Scientist: A tyrosine on a beta strand, with methionines nearby, marks this site on the S1 motif domain of human eukaryotic translation initiation factor 2 subunit 1.

The target sequence is: EDVVMVNVRSIAEMGAYVSLLEYNNIEGMILLSELSRRRIRSINKLIRIGRNECVVVIRVDKEKGYIDLSKR

The starting antibody Fv is: VH: EVQLVQSGAEVKKPGSSVKVSCKASGGSSYYSTLSWVRQAPGQGLEWMGAILLYKGTTNYAQKFQGRVTITADESTSTAYMELSSLRSEDTAVYYCARLFMGPSNRLYWGQGTLVTVSS VL: NFMLTQPHSVSESPGKTVTISCTRSSGSVEDSYYQWYQQRPGSAPTTVIYENKPRSSGVPDRFSGSIDSSSNSASLTISGLKTEDEADYYCQSSDIGSGTSVFGGGTKLTVL

In silico complex, binder last:
């Protein structure tokens, strides 16, 4: 349940690639299903490329280095 | 340096299924998605579906829901698209495209696989 | 759900400038990001523009992308046209609500 600051680096149809600002810019992903509890019509109202966002860590795969994040 | 190599051309009868493979060589171990896009003769590009490789999550275009299955085998770096209940209008070149998500997104396309459906 | 509409064909002389439009049928063009692909006959597509404006590696700066809210469209502009630019061009964006992708119908560019 850690809250972290990320920078949104790129956005695609299934999620957003981010860097974790507090952790030497290691990589993570926000799944689109984790952006809002409600249906989304506009990604730009929730996140934008280049902006910093406050998100919650929901999963860390230490062996493969995957970090899953949520903005809900 | 990333290359996507697809399986060879196939000729199929109506009502059968086809499974096309897409093997990646090179590339990052980080986040990526793999999409399947087809192109009927003389027609445009048509998105069929995609898989988020590290999670296995799939999304399909509504037109293909129920007929298409996209899977991936991480141990062989190979993704698959299976299309069932083939019809003549499924005759097309099938492309895989792999998006490596990063500071700048990088999209790579396979060479295409011709699938011909004829009786 | 939305569609992306492109003109079927455009043509222009070498050295001139052409703009290919990609009009979004519903919602705002500003709601998502747009990619542009080039496809020469017999070849797989290649990426020209991604995320509205950045060019893929190796793409000359005479290719540029833009969006326009008043026409609700994305555009690919090619200045200094060369005969090698003759190809089909596709715009693409994501349907955020469904997590799917949408292609425009494609535009055949002829350089005469």
């Amino acid at each position: 349940e850690d809250v972290v600051m990320v920078n949104v680096r790129s956005i695609a149809e299934m999620g957003a690639y981010v860097s974790l600002l507090e952790y030497n810019n290691i990589e993570g992903m926000i799944l689109l299903s984790e952006l809002s509890r409600r249906r989304i019509r506009s990604i730009n109202k929730l996140i934008r490329i280049g902006r910093n966002e406050c998100v919650v860590v929901i999963r860390v795969d230490k062996e493969k280095g995957y970090i899953d994040l949520s903005k809900r | 340096e990333v290359q996507l190599v697809q399986s060879g051309a196939e000729v199929k009868k109506p009502g059968s299924s086809v499974k096309v493979s897409c093997k990646a060589s090179g590339g990052s171990s980080y986040y990526s998605t793999l999409s399947w896009v087809r192109q009927a003769p003389g027609q445009g590009l048509e998105w069929m579906g995609a898989i988020l490789l590290y999670k296995g999550t799939t999304n399909y275009a509504q037109k293909f829901q129920g007929r298409v299955t996209i899977t991936a085998d991480e141990s062989t770096s190979t993704a698959y698209m299976e299309l069932s209940s083939l019809r003549s209008e499924d005759t097309a070149v099938y492309y895989c495209a792999r998006l490596f998500m990063g500071p700048s997104n990088r999209l790579y396309w396979g060479q295409g696989t011709l699938v011909t459906v004829s009786s | 759900n939305f569609m992306l509409t492109q003109p079927h064909s455009v043509s222009e002389s070498p050295g001139k400038t052409v703009t290919i439009s990609c009009t979004r049928s519903s919602g705002s063009v500003e709601d998502s990001y747009y990619q542009w692909y080039q496809q020469r006959p017999g070849s797989a597509p290649t990426t020209v523009i991604y995320e509205n404006k950045p060019r893929s590696s190796g793409v000359p700066d005479r290719f540029s992308g833009s969006i326009d809210s008043s026409s609700n469209s994305a555009s690919l502009t090619i200045s200094g046209l060369k005969t090698e630019d003759e190809a089909d061009y596709y715009c693409q964006s994501s349907d955020i609500g469904s997590g799917t992708s949408v292609f425009g119908g494609g535009t055949k560019l002829t350089v005469l």

Colleague: Every structure and binding effect we discuss is computed, not measured. Numbering is sequential along each chain, and I label antibody residues heavy-chain or light-chain. Your tyrosine is target Y17. The heavy chain covers it along with target M14, M29 and Y66, while the light chain reaches target I40, I43 and I49.

Scientist: In the first round, would heavy-chain S35H with light-chain S94R/G99R tighten or loosen the grip on the target?

Colleague: Loosen it, by prediction. Light-chain S94 rests against target E13, where arginine adds a salt bridge, also hydrogen bonding to the target I11 backbone. Light-chain R99 meets target E13 and L32, while heavy-chain position 35 still only grazes E13. Elsewhere, heavy-chain Y31 loses target Y17 and E27, which may offset the gains. No single substitution can be blamed, and the start remains the working design.

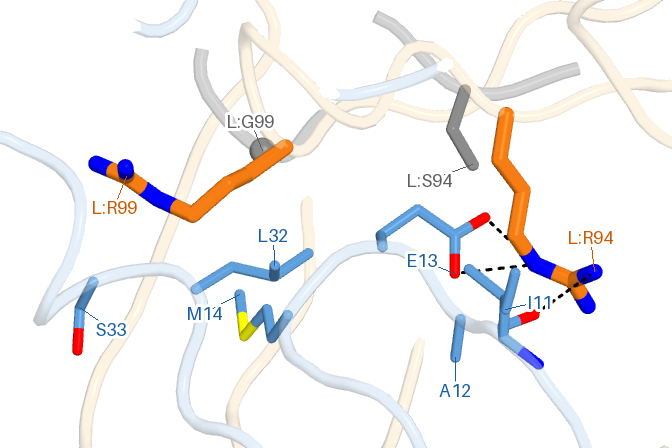
Light-chain S94R/G99R near target I11, E13 and L32, with old side chains gray, new ones orange and target residues blue. In every panel, a dashed line is a polar contact in that particular model; only those that persist from model to model count as bonds in the text.

Scientist: True or false: light-chain I96V makes the antibody a weaker binder.

Colleague: False; predicted binding barely shifts. In CDR-L3, the shorter valine keeps target I43 but gives up I40. That loss seems tolerable here, though the substitution is not kept.

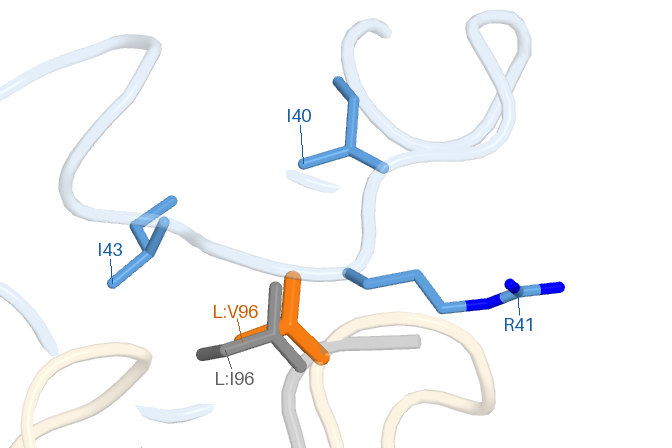
Light-chain I96V beside target I40, R41 and I43.

Scientist: Is heavy-chain Y31E a favourable change?

Colleague: No, it is predicted to be unfavourable. This CDR-H1 tyrosine lies across target Y17, E27, G28, M29 and Y66 and hydrogen bonds to the I67 backbone. Glutamate merely brushes Y66. A negative charge probably suits this largely nonpolar patch poorly, especially with target E27 close by.

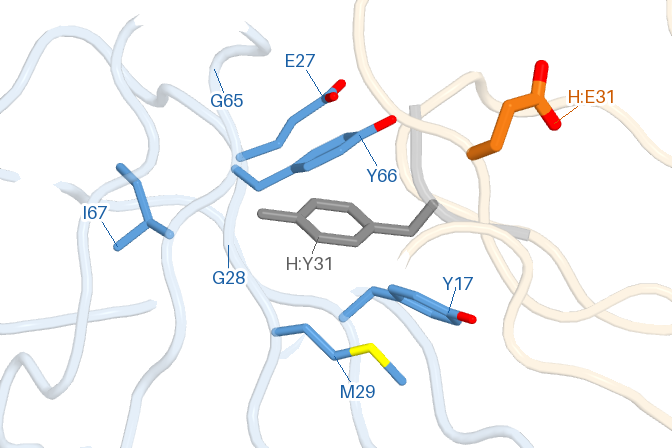
Heavy-chain Y31E with target Y17, E27, M29 and Y66.

Scientist: Would heavy-chain Y54D tighten or loosen the grip?

Colleague: Loosen it, in the model. The CDR-H2 tyrosine sits against target M29 and Y66 and hydrogen bonds to D68. Aspartate keeps none of that, scarcely reaching target R59, and the antibody shifts position. Lost packing and an acid placed near D68 could both contribute.

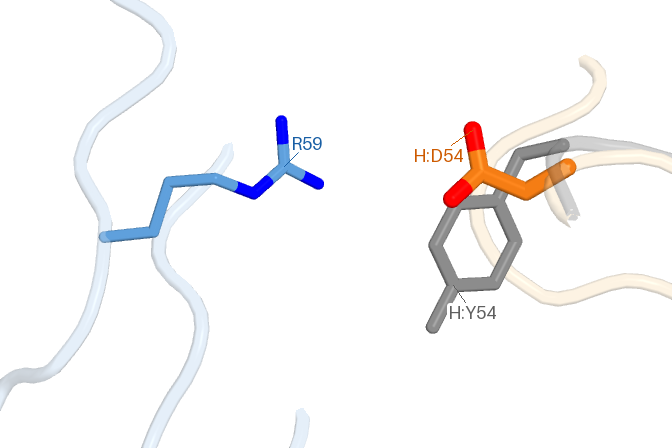
Heavy-chain Y54D near target R59, with the old binder laid onto the new pose.

Scientist: True or false: heavy-chain Y54M weakens binding.

Colleague: True, the computed binding is weaker. Methionine finds no lasting contact to replace the tyrosine's, and heavy-chain Y31 leaves target Y17, E27 and G28. Being hydrophobic is apparently not enough at this position.

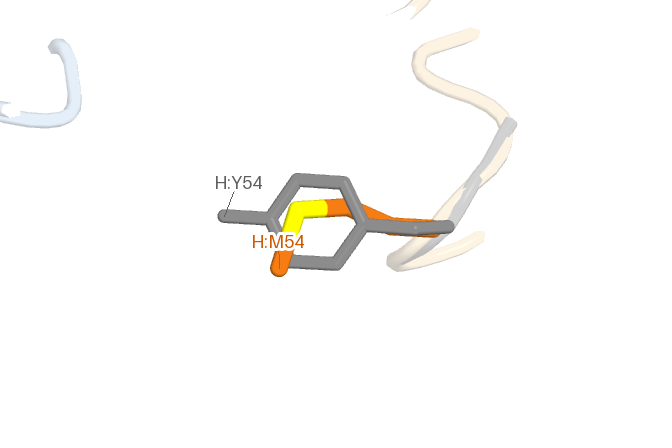
Heavy-chain Y54M, with the old binder overlaid on the new pose.

Scientist: Could you say whether light-chain E51I is favourable?

Colleague: It is unfavourable in the prediction. The CDR-L2 glutamate leans on target I49, and isoleucine keeps that while adding S10. Across the interface, though, heavy-chain Y31 again loses target Y17, E27 and G28. The local contacts alone don't explain the decline.

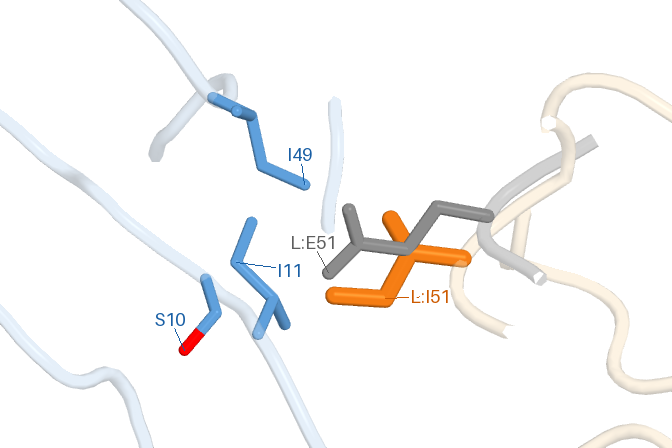
Light-chain E51I beside target S10, I11 and I49.

Scientist: Would heavy-chain Y31N tighten or loosen the hold?

Colleague: Neither, likely, as modelled. Of the tyrosine's broad footprint, asparagine retains only target Y17, but neighbouring heavy-chain Y30 takes up target G28 and M29. That compensation, with no added charge, may be why asparagine is tolerated where glutamate is not. The working design keeps tyrosine.

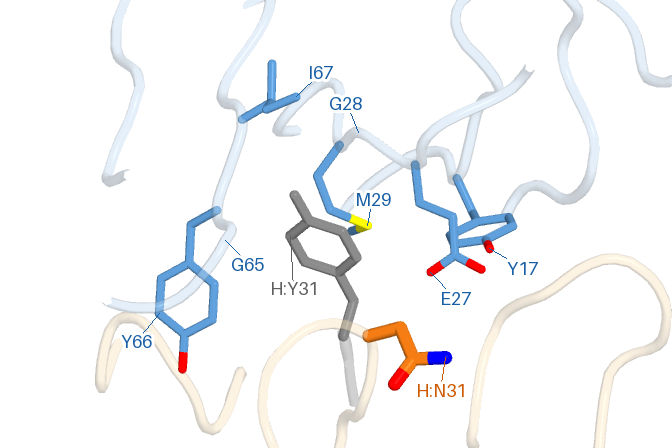
Heavy-chain Y31N with target Y17, G28, M29 and Y66.

Scientist: True or false: heavy-chain Y54I makes a weaker binder.

Colleague: False; expected binding hardly moves. Isoleucine gives up target M29 and the hydrogen bond to D68, but stays against Y66 and reaches K64. Its branched shape may fit there more steadily than flexible methionine, so the hydrogen bond appears dispensable. It is not carried forward.

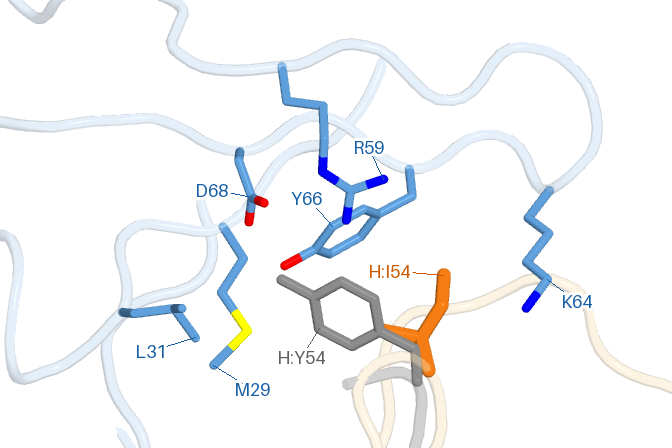
Heavy-chain Y54I among target M29, K64, Y66 and D68.

Scientist: Is heavy-chain T33H with light-chain E30I/E51Y favourable?

Colleague: No, the combination is computed to be unfavourable. Heavy-chain H33 keeps threonine's contact with target M14, adding A12 and a hydrogen bond to E13. Light-chain I30 preserves a backbone hydrogen bond to target N44. Light-chain Y51 keeps target I49, adds S10 and bonds to the I11 backbone. Against that, heavy-chain E74 loses its salt bridge to target K64, and heavy-chain N105 its bond to target S10. This round cannot separate the individual effects.

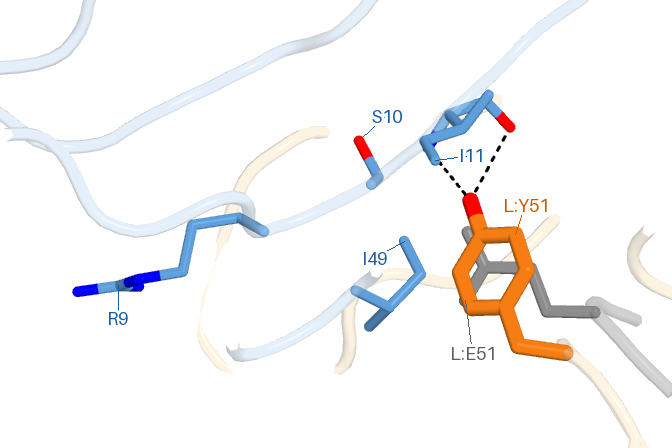
Light-chain E51Y near target R9, S10, I11 and I49.

Scientist: Would heavy-chain M101L tighten or loosen the grip?

Colleague: Probably neither, by prediction. The CDR-H3 methionine spans target A12, A16, Y17 and M29, whereas leucine holds only Y17. New hydrogen bonds elsewhere, including heavy-chain S35 to target E13, may make up the difference. Methionine stays.

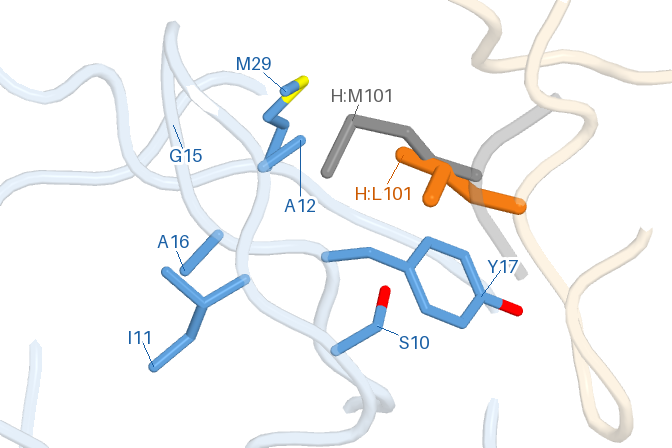
Heavy-chain M101L with target A12, A16, Y17 and M29.

Scientist: True or false: heavy-chain T58I weakens binding.

Colleague: False; modelled binding is about the same. Either side chain at this CDR-H2 position only skims target M14, so the extra nonpolar surface probably has little to cover. The working design is unchanged.

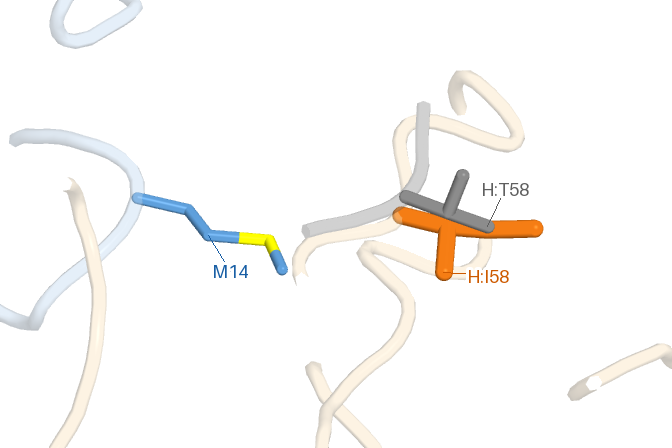
Heavy-chain T58I beside target M14.

Scientist: Is heavy-chain A50L a favourable change?

Colleague: It is predicted to be neutral, neither favourable nor harmful. Alanine hardly reaches target M14, while leucine settles against E13 and M14. But heavy-chain N59 loses target M14 and heavy-chain L52 loses target M29, so CDR-H2 seems to trade contacts. We still have the starting design.

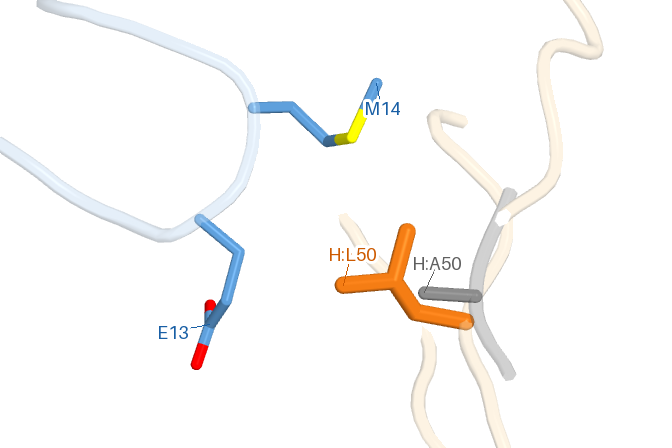
Heavy-chain A50L next to target E13 and M14.

Scientist: Would heavy-chain M101Y with light-chain S94F/G97S tighten or loosen the grip?

Colleague: Tighten it slightly, in the prediction, and this becomes the working design. Heavy-chain Y101 covers target A12, Y17 and M29, as methionine does, and adds a hydrogen bond to the M14 backbone. Light-chain F94 extends serine's contact with target E13 to I11 and A12. Light-chain S97 lacks glycine's backbone bond to target I40 in this model. The rings may fill the space around target A12 better, but the credit belongs to the set.

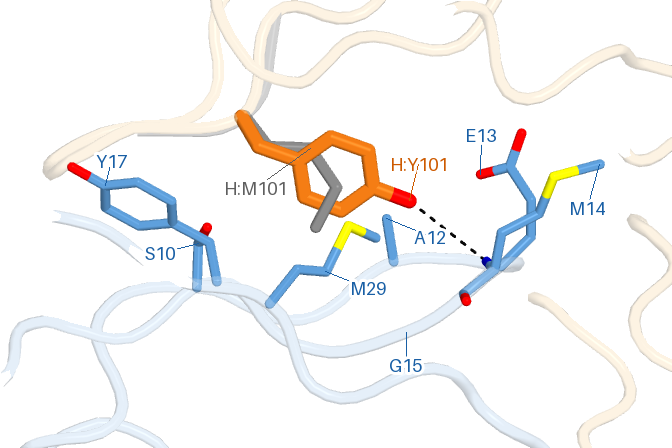
Heavy-chain M101Y among target A12, M14, Y17 and M29.

Scientist: True or false: light-chain I96V weakens this working design.

Colleague: False, it is predicted to bind slightly more strongly, and valine is kept. Here isoleucine touches target L32, I40, R41 and I43, and valine releases only L32. Unlike in the earlier round, it retains I40, perhaps because the surrounding loop has changed. A substitution's effect can depend on its neighbours.

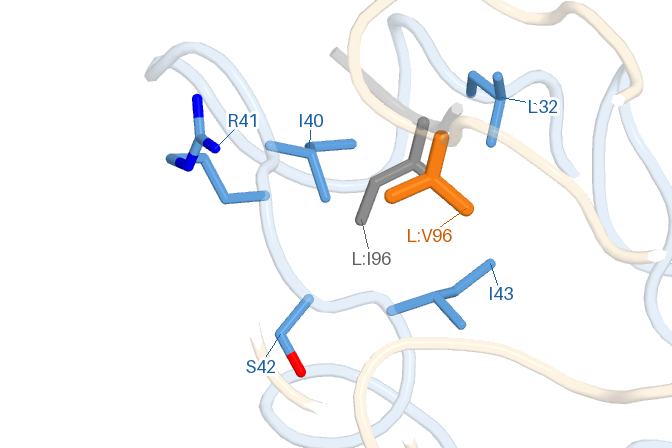
Light-chain I96V with target L32, I40, R41 and I43.

Scientist: Could you say whether heavy-chain G102A is favourable?

Colleague: Neutral, as computed. The added methyl turns a glancing CDR-H3 contact with target Y17 into packing, but heavy-chain Y30 loses target Y66 and light-chain E51 loses target S10. These may cancel out, and glycine stays.

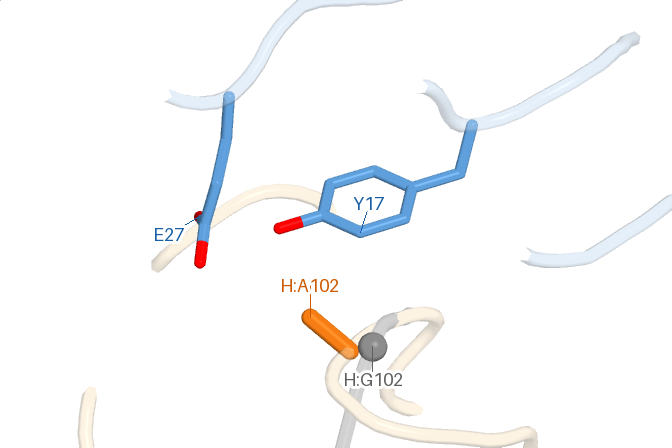
Heavy-chain G102A near target Y17 and E27.

Scientist: Would heavy-chain Y54S tighten or loosen the hold?

Colleague: Loosen it, according to the model. Serine still touches target Y66, but loses M29 and the hydrogen bond to D68. It seems too short to place its hydroxyl as tyrosine does, and it lacks isoleucine's nonpolar bulk.

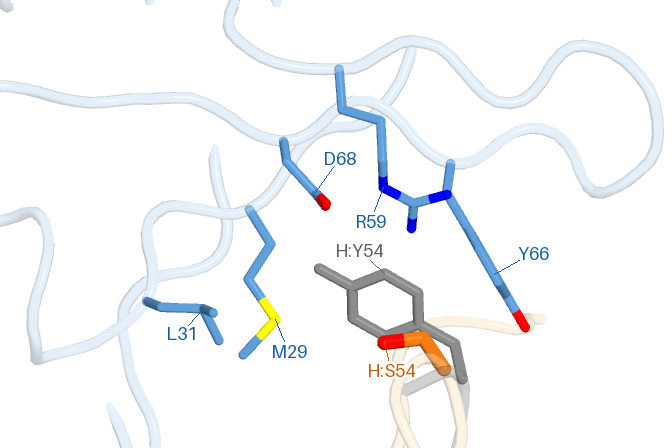
Heavy-chain Y54S with target M29, Y66 and D68.

Scientist: True or false: light-chain V96H makes a weaker binder.

Colleague: False, it becomes a stronger binder in the prediction, and histidine joins the working design. It lies against target I40 and I43, dropping valine's contact with R41. A flat, partly polar ring might suit this mixed nonpolar and charged edge, but no new contact explains the gain.

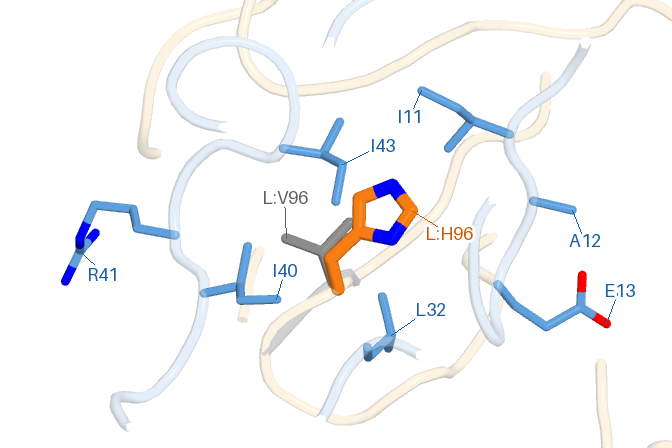
Light-chain V96H beside target I40, R41 and I43.

Scientist: Is heavy-chain Y54D/Y101L with light-chain F94Y favourable?

Colleague: No, it is predicted to be unfavourable and is not kept. Heavy-chain D54 stays on target Y66, but sets a negative charge beside target D68 in place of a hydrogen bond. Heavy-chain L101 keeps target Y17 and exchanges A12 and M29 for S10. Light-chain Y94 covers target A12 and E13 just as phenylalanine does. Aspartate is a plausible cause, given its earlier result alone, though this round doesn't isolate it.

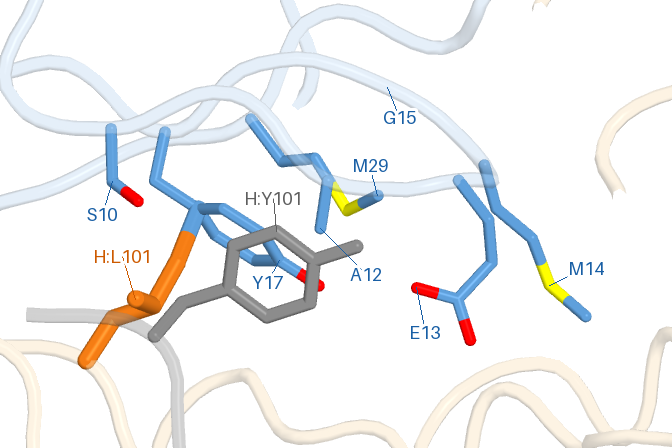
Heavy-chain Y101L among target S10, A12, Y17 and M29.

Scientist: Which design comes out best overall?

Colleague: The one carrying heavy-chain M101Y and light-chain S94F/I96H/G97S relative to the start. Its predicted binding is far better than the starting design's, and its interface is modelled with confidence.

Its sequence is: VH: EVQLVQSGAEVKKPGSSVKVSCKASGGSSYYSTLSWVRQAPGQGLEWMGAILLYKGTTNYAQKFQGRVTITADESTSTAYMELSSLRSEDTAVYYCARLFYGPSNRLYWGQGTLVTVSS VL: NFMLTQPHSVSESPGKTVTISCTRSSGSVEDSYYQWYQQRPGSAPTTVIYENKPRSSGVPDRFSGSIDSSSNSASLTISGLKTEDEADYYCQSFDHSSGTSVFGGGTKLTVL

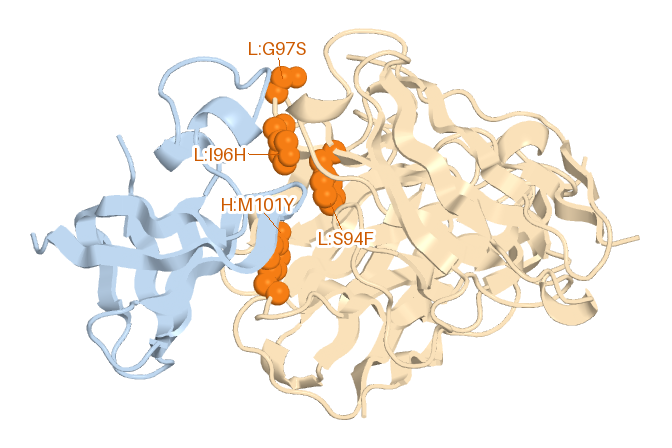
The whole final complex, with the target pale blue, the binder pale orange and side chains that differ from the start as orange spheres.

Scientist: So what does this target want from a binder?

Colleague: The predictions favour broad, uncharged side chains over the strands bearing target Y17, M29 and Y66. Tyrosines at heavy-chain 31, 54 and 101 supply them, although asparagine, isoleucine and leucine, respectively, are each tolerated in the starting design. Around that patch, heavy-chain L52 and N59 cover target M14, and heavy-chain K55 and E74 form salt bridges with target D68 and K64.

On the other side, light-chain Y33 rests on target I11, I43 and I49, while light-chain E30 and D31 hydrogen bond along target S42 to N44. The clearest single predicted gain is histidine at light-chain 96, against target I40 and I43. Light-chain F94, over target A12 and E13, is favoured together with heavy-chain Y101 and light-chain S97, and that serine bonds to target R39 and the I40 backbone in the final model.

The predictions argue against acidic residues at heavy-chain 31 or 54, near target E27 and D68, against serine or methionine at heavy-chain 54, and against isoleucine at light-chain 51. They also favour judging the whole interface, since a new local contact often comes with losses elsewhere.